The target is the bacterial DUF5655 domain-containing protein.

Target sequence: MLLSLLSQYLEEVEAIINKLREVYVESYEEEVLAPDRINLQIRIRFLTGYLLELNEAVVVESAQLKYLSYRYHFQDKQNHLIFRYDNAPHFPNLDSFPHHKHLKNKVIATHKPSIDEVVQEVDRFITN

Starting minibinder sequence: MRLRFEQSVDGFSISAEIPAADSDGPVRATLVGPNDLPWRDAYAALREAMREAGFPDPDTDTSEREAATATLLLRAKSVLARALNR

In silico complex, binder last:
């Protein structure tokens, strides 16, 4: 039995993905580890060949969602990185540690984006 | 419990895995079909079938977990067949 806050989270993620045009969901995986703890992995393929991967490890703590880890990865059809956000603790010198954004040739400081913000960034990239 | 949906030009696959509470290992079931089902319909059908079948307690006997998983996938297959108009 999944806590209502996690059920609402899953519904919100689904709604965000359904806003994307000319895509198919290549894979979707949800792993319920406990009523308050879930892993989510989604691969979204654009008809133009771009790939967006969304990964989150989420727990409910003190009636709030806590994001234990995340990885939002966007690449072109040749599998070259366009950008990736994650919180793996590899860059302790960044002011945003552990949060960071990978670009093709560098890593920059960033706050954690929401999935909706990532989807909007992808949409802007593809349509511009 | 792990729920996985995959699709490609060749078709789709839906699988469910219910871990064992002891050393019996996970109970797994898989449903496959053609690739002309939109993911929203596949996801909705799967969640409806899972709701109808229920989620067995991990401490439940292995044969009961396998039966529940098989029932889940049979119901998901029926719902998906209706969505595909077949």
């Amino acid at each position: 039995m999944l806590l209502s806050l996690l059920s609402q989270y899953l519904e919100e993620v689904e709604a965000i993905i359904n806003k994307l045009r000319e895509v198919y969901v290549e894979s979707y995986e949800e792993e319920v580890l406990a009523p308050d703890r879930i892993n989510l992995q989604i691969r979204i393929r654009f008809l133009t060949g771009y790939l967006l991967e969304l990964n989150e490890a989420v727990v409910v703590e003190s009636a709030q969602l806590k994001y234990l880890s995340y990885r939002y990865h966007f690449q072109d059809k040749q599998n070259h990185l366009i950008f990736r956000y994650d919180n793996a603790p590899h860059f302790p010198n960044l002011d945003s540690f552990p949060h960071h954004k990978h670009l093709k040739n560098k890593v920059i400081a960033t706050h954690k984006p929401s999935i909706d913000e990532v989807v909007q960034e992808v949409d802007r990239f593809i349509t511009n | 419990m792990r729920l996985r949906f995959e699709q490609s030009v060749d078709g789709f696959s839906i699988s469910a895995e219910i871990p064992a509470a002891d050393s019996d290992g996970p109970v797994r079931a898989t449903l496959v079909g053609p690739n002309d089902l939109p993911w929203r319909d596949a996801y909705a059908a799967l969640r409806e079938a899972m709701r109808e079948a229920g989620f067995p307690d991990p401490d439940t006997d292995t044969s009961e977990r396998e039966a529940a998983t098989a029932t889940l996938l049979l119901r998901a297959k029926s719902v998906l067949a209706r969505a595909l108009n077949r």

All structures and binding outcomes described here are computed predictions, not measurements.

Q: What does Q7H, in the binder's first strand, do to the starting design?

A: Predicted affinity falls sharply. Binder Gln7 pairs its backbone with target Glu26, rests against target Tyr24 and hydrogen-bonds to the backbone of target Val25. With histidine, the binder cannot be placed reliably, perhaps because a rigid ring cannot mimic glutamine's flexible amide. The starting design remains the running best.

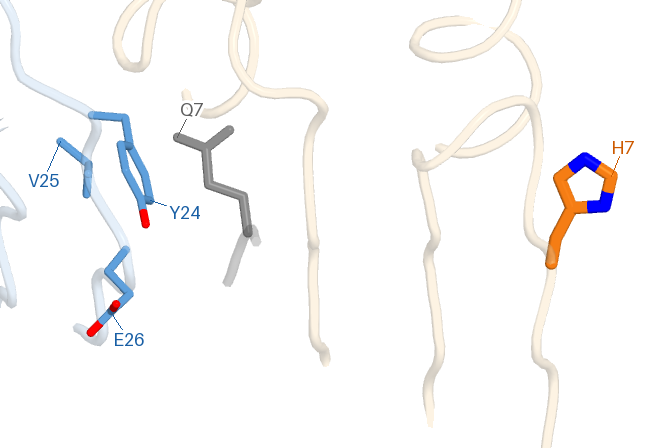
Q7H laid onto the earlier pose, with the old side chain gray, the new one orange, and target Tyr24, Val25 and Glu26 blue. Each close-up shows one of several predicted models, with close polar atoms joined by dashes; the discussion ignores those that don't recur across predictions.

Q: How does Q7G/Y43F, spanning the first strand and first helix, fare?

A: It underperforms in silico, and its pose is uncertain. Glycine removes the side chain that meets target Tyr24 and Val25, and generally destabilizes strands. Phenylalanine lacks the hydroxyl of binder Tyr43, which lies against target Glu14 and Tyr28. Either loss could be responsible.

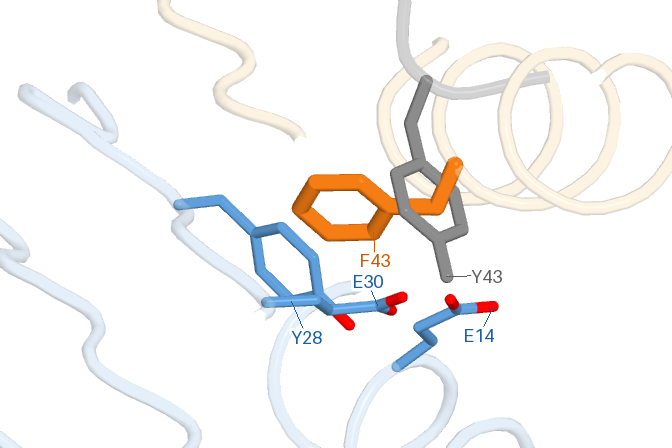
Y43F beside target Glu14, Tyr28 and Glu30.

Q: What happens with R2M/R40H, in the same strand and helix?

A: The variant underperforms by a wide margin in silico. Binder Arg2 forms salt bridges with target Glu29 and Glu31, while binder Arg40 touches target Asn18. Methionine offers length but no charge, and histidine is shorter and mostly neutral. No dependable complex emerges, and the two effects cannot be separated.

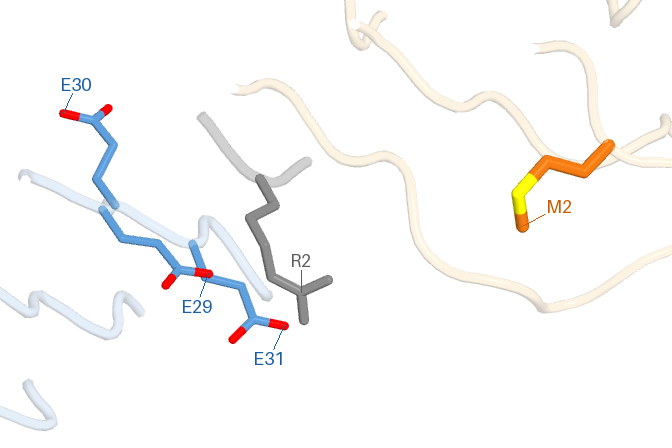
R2M laid onto the earlier pose, near target Glu29, Glu30 and Glu31.

Q: And R2K/Q7Y, both in the first strand?

A: Predicted affinity drops steeply, with no clear binding arrangement. Lysine keeps the positive charge that suits target Glu29 and Glu31 but changes its shape. Tyrosine puts a bulky ring where a slim amide reaches the backbone of target Val25. Both mutations may contribute.

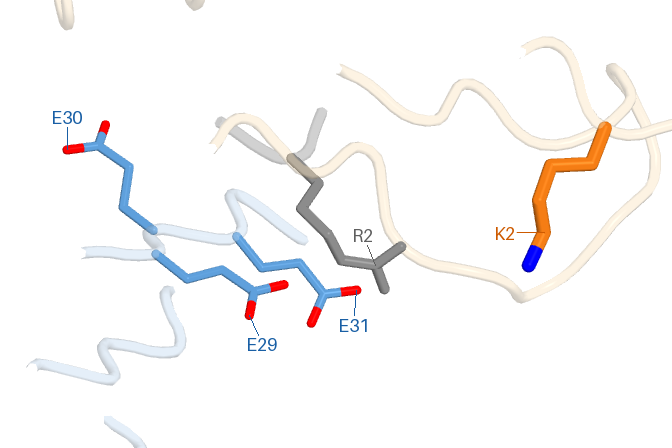
R2K overlaid on the earlier pose, with target Glu29, Glu30 and Glu31.

Q: What is the effect of R2N?

A: It underperforms heavily in silico, and the binder's placement is unresolved. Asparagine is polar, but short and uncharged, so it cannot reproduce the salt bridges to target Glu29 and Glu31. Polarity alone seems insufficient for this acidic stretch.

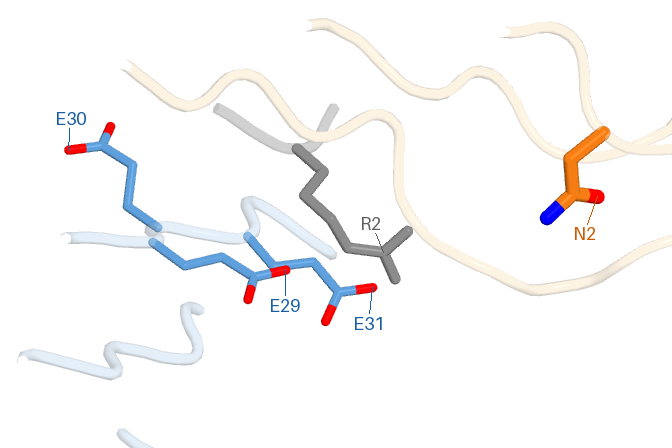
R2N on the earlier pose, alongside target Glu29, Glu30 and Glu31.

Q: How does W39M/R47F, in the first helix, compare with the running best?

A: Predicted affinity is far lower. Binder Trp39 covers target Val25 and Tyr28 and hydrogen-bonds to target Asn18, while binder Arg47 forms a salt bridge with target Glu30. The variant gives up both the indole ring and the charge. Without a trustworthy pose, it is unclear which matters more.

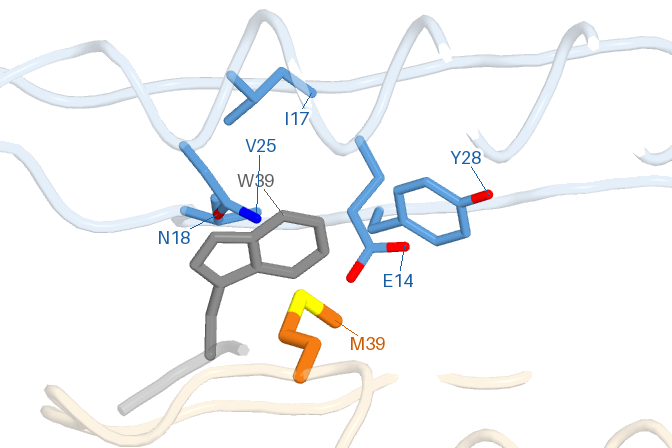
W39M on the earlier pose, among target Glu14, Ile17, Asn18, Val25 and Tyr28.

Q: What about M1K/W39V, at the start of the strand and in the first helix?

A: It underperforms in silico and has no well-defined pose. Binder Met1 pairs its backbone with target Val32, so lysine brings a charge near a hydrophobic residue. Valine is probably too small to cover target Val25 and Tyr28 as tryptophan does, though neither mutation is isolated.

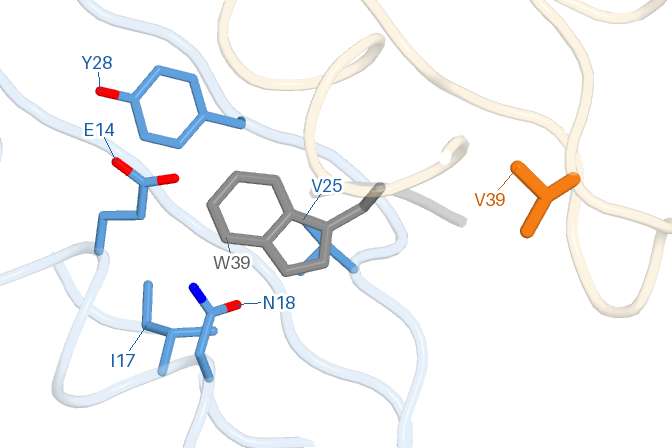
W39V laid onto the earlier pose, with target Glu14, Ile17, Asn18, Val25 and Tyr28.

Q: What does R2K do on its own?

A: Predicted affinity falls a long way, and the binder is not placed with confidence. This mutation therefore suffices for a large loss without Q7Y. Since the charge is unchanged, target Glu29 and Glu31 probably favor arginine's longer reach and its flat guanidinium group, which can donate several hydrogen bonds.

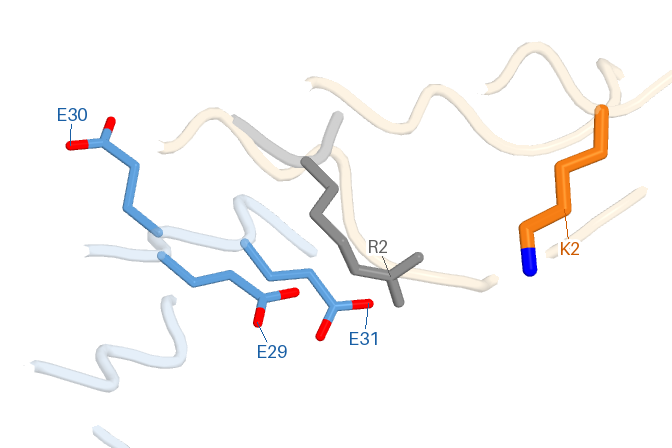
R2K on the earlier pose, next to target Glu29, Glu30 and Glu31.

Q: How does L3F, in the first strand, fare?

A: It outperforms the starting design in silico and becomes the running best. Binder Phe3 keeps the backbone hydrogen bond with target Glu30, but loses leucine's packing against that residue and adds nothing new. The contacts do not explain the gain.

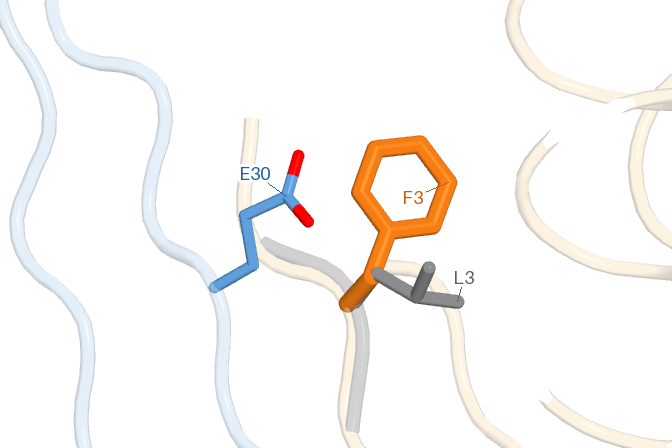
L3F beside target Glu30.

Q: With L3F carried forward, what does M1Q do?

A: Predicted affinity falls steeply, leaving the pose in doubt. Binder Met1 bonds to target Val32 through its backbone, which glutamine could also do, so that contact does not account for the loss. A nonpolar side chain may suit this end of the strand better.

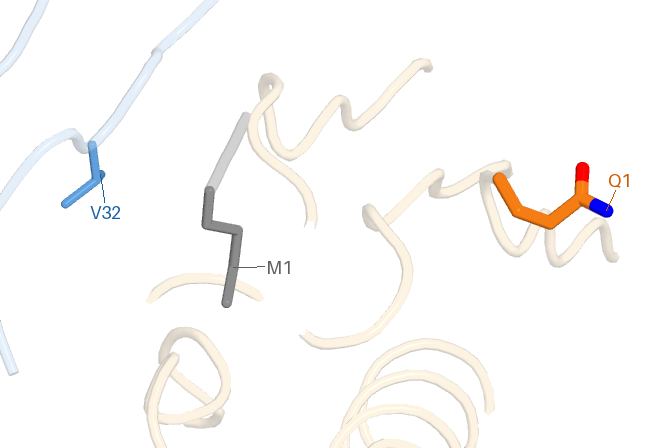
M1Q overlaid on the earlier pose, near target Val32.

Q: What follows from F5Y/W39F, in the first strand and first helix?

A: Predicted affinity rises, and both mutations join L3F in the running best. Binder Tyr5 retains the backbone pairing with target Tyr28 and now also packs against it and target Val25. Binder Phe39 loses the hydrogen bond to target Asn18 but touches target Ile17 as well as Val25 and Tyr28.

Elsewhere, binder Gln7 lets go of target Tyr24 and Val25, and binder Arg40 leaves target Asn18. Better coverage of the hydrophobic patch may outweigh these losses, but this variant alone cannot assign the credit.

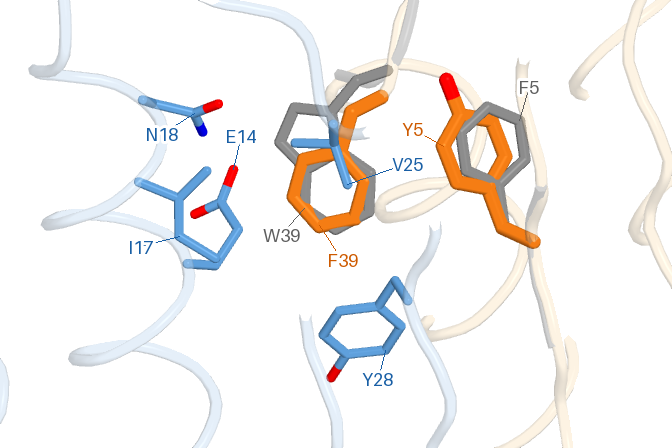
W39F and F5Y among target Glu14, Ile17, Asn18, Val25 and Tyr28.

Q: What happens when F3L/Y5F returns two strand positions to their starting residues?

A: The variant outperforms the running best in silico and replaces it. Both positions keep their backbone bonds, to target Glu30 and Tyr28 respectively. Binder Phe5 still leans on target Tyr28, though no longer on Val25. Binder Gln7 regains target Tyr24 and Val25, and binder Glu6 now touches target Ser27.

This design differs from the start only by W39F, which isolates that mutation as favorable in the predictions. The smaller aromatic ring plausibly fits the hydrophobic patch better than tryptophan.

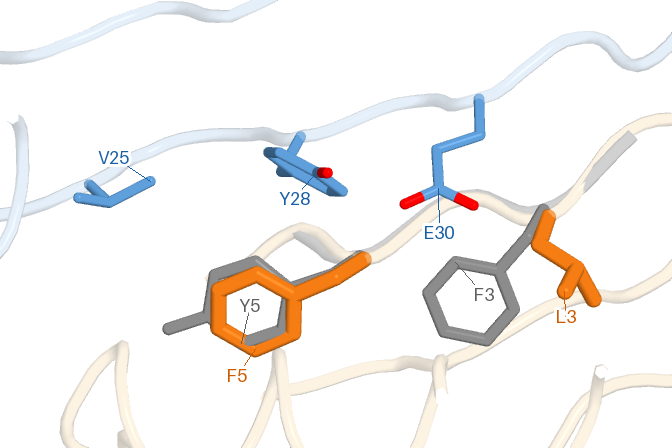
Y5F and F3L with target Val25, Tyr28 and Glu30.

Q: How does D36N/A42I, in a loop and the first helix, compare?

A: It underperforms badly in silico. Binder Asp36 rests against target Tyr24, whereas asparagine only grazes it, and binder Glu6 loses target Ser27. Position 42 makes no consistent target contact with either side chain, so any effect of the bulkier isoleucine is probably indirect, through the binder's own packing. Either mutation could be the cause.

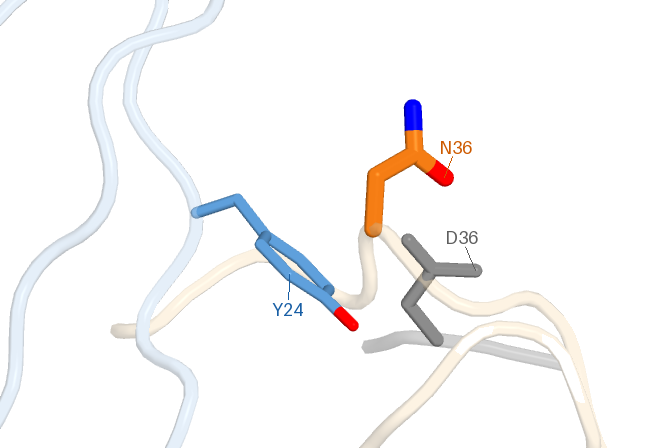
D36N near target Tyr24, with the old binder laid onto the new pose.

Q: What does M1I do at the start of the strand?

A: Predicted affinity falls. The backbone hydrogen bond with target Val32 survives, while binder Glu6 loses its contact with target Ser27. These changes explain little, although flexible methionine may fit here better than branched isoleucine.

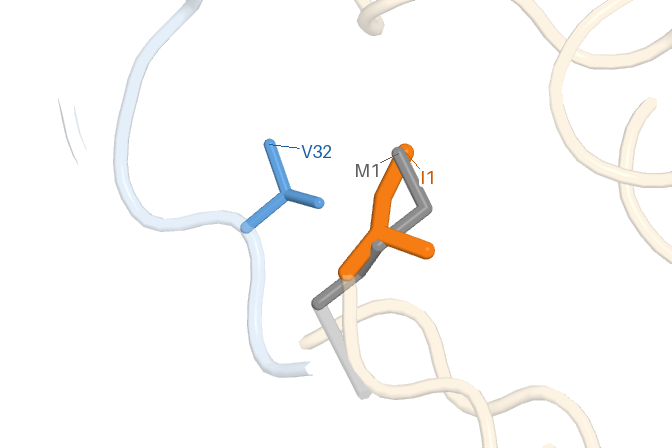
M1I beside target Val32.

Q: And Q7Y/R47E, in the first strand and first helix?

A: The variant falls far below the running best in predicted affinity and lacks a reliable pose. Tyrosine removes the amide that bonds to the backbone of target Val25. Glutamate replaces the salt bridge to target Glu30 with a likely repulsion. Both are plausible causes.

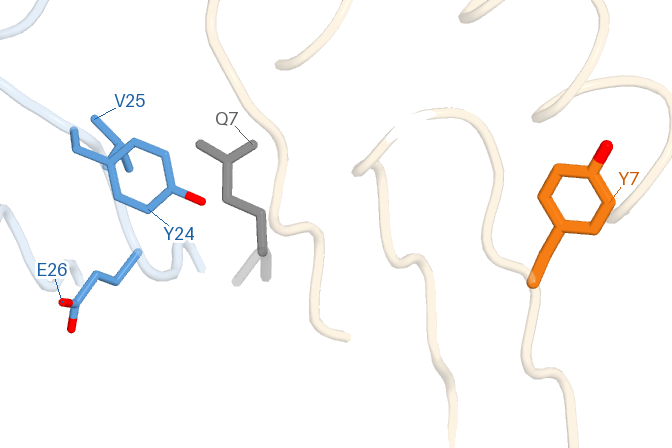
Q7Y on the earlier pose, with target Tyr24, Val25 and Glu26.

Q: What is the effect of A83F, in the second helix?

A: Predicted affinity rises, and A83F joins W39F in the running best. Binder Ala83 has no lasting contact with the target, but phenylalanine reaches target Glu14, Ile17, Val25 and Tyr28, and the pose shifts.

Binder Met1, Leu3 and Phe5 gain packing against target Val32, Glu30 and Val25, respectively. In exchange, binder Glu6 leaves target Ser27, and binder Gln7 and Ser8 lose hydrogen bonds to target Val25 and Tyr24. Burying a ring in the hydrophobic patch probably more than repays those losses.

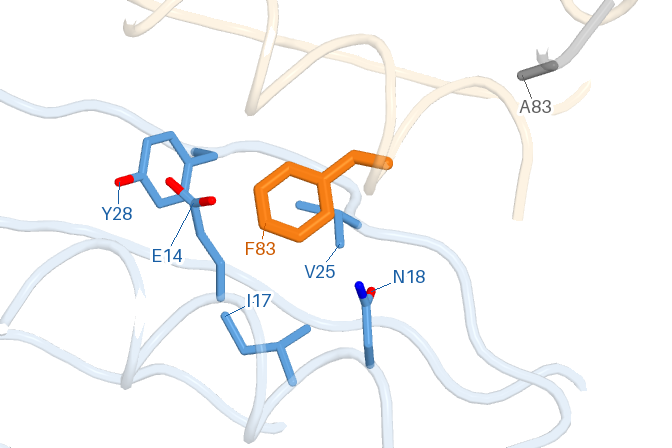
A83F among target Glu14, Ile17, Asn18, Val25 and Tyr28, with the old binder laid onto the new pose.

Q: How does L3E, in the first strand, fare?

A: It underperforms severely in silico, with no settled pose. Binder Leu3 both pairs with the backbone of target Glu30 and packs against that residue. Glutamate would put a negative charge beside an already acidic strand, making repulsion a likely explanation.

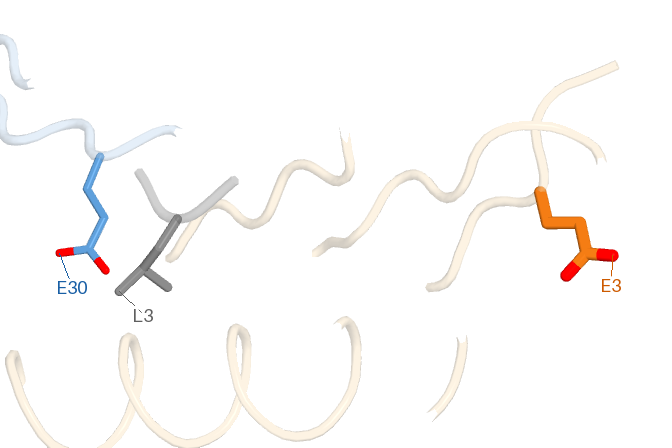
L3E laid onto the earlier pose, beside target Glu30.

The best design overall is W39F/A83F, which far outperforms the start in silico and has a confidently predicted interface.

Final sequence: MRLRFEQSVDGFSISAEIPAADSDGPVRATLVGPNDLPFRDAYAALREAMREAGFPDPDTDTSEREAATATLLLRAKSVLARFLNR

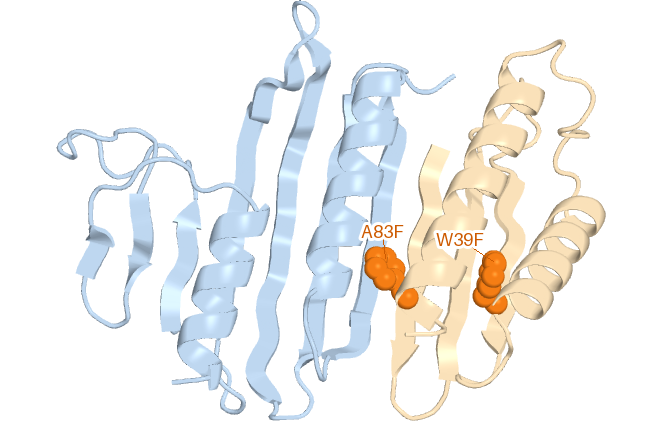
The whole final complex, with the target pale blue, the binder pale orange and the side chains that differ from the start as orange spheres.

The predictions favor a binder that lays a strand alongside the target's, with binder Met1, Leu3, Phe5 and Gln7 pairing through their backbones with target Val32, Glu30, Tyr28 and Glu26. Methionine is preferred at position 1, hydrophobic side chains at 3 and 5, and glutamine at 7. Binder Arg2 and Arg4 form salt bridges with target Glu29, and even lysine is a poor substitute at position 2.

They also favor phenylalanine at binder positions 39 and 83. In the final pose, Phe83 covers target Ile17, Val25 and Tyr28, and the second helix takes over from the first at the interface. Binder Val79 packs against target Tyr28, binder Arg75 forms salt bridges with target Glu14 and Glu30, and binder Ser78 and Arg82 engage target Glu14. Just beyond the helix, binder Arg86 hydrogen-bonds to target Asn18 and the backbone of target Leu20. These supporting positions are not tested by mutation.

The changes to avoid, by these predictions, are replacing binder Met1, Arg2 or Gln7 and placing negative charge near target Glu30. The favored pattern is an intact paired strand, an aromatic ring on the hydrophobic patch, and arginines facing the target's glutamates.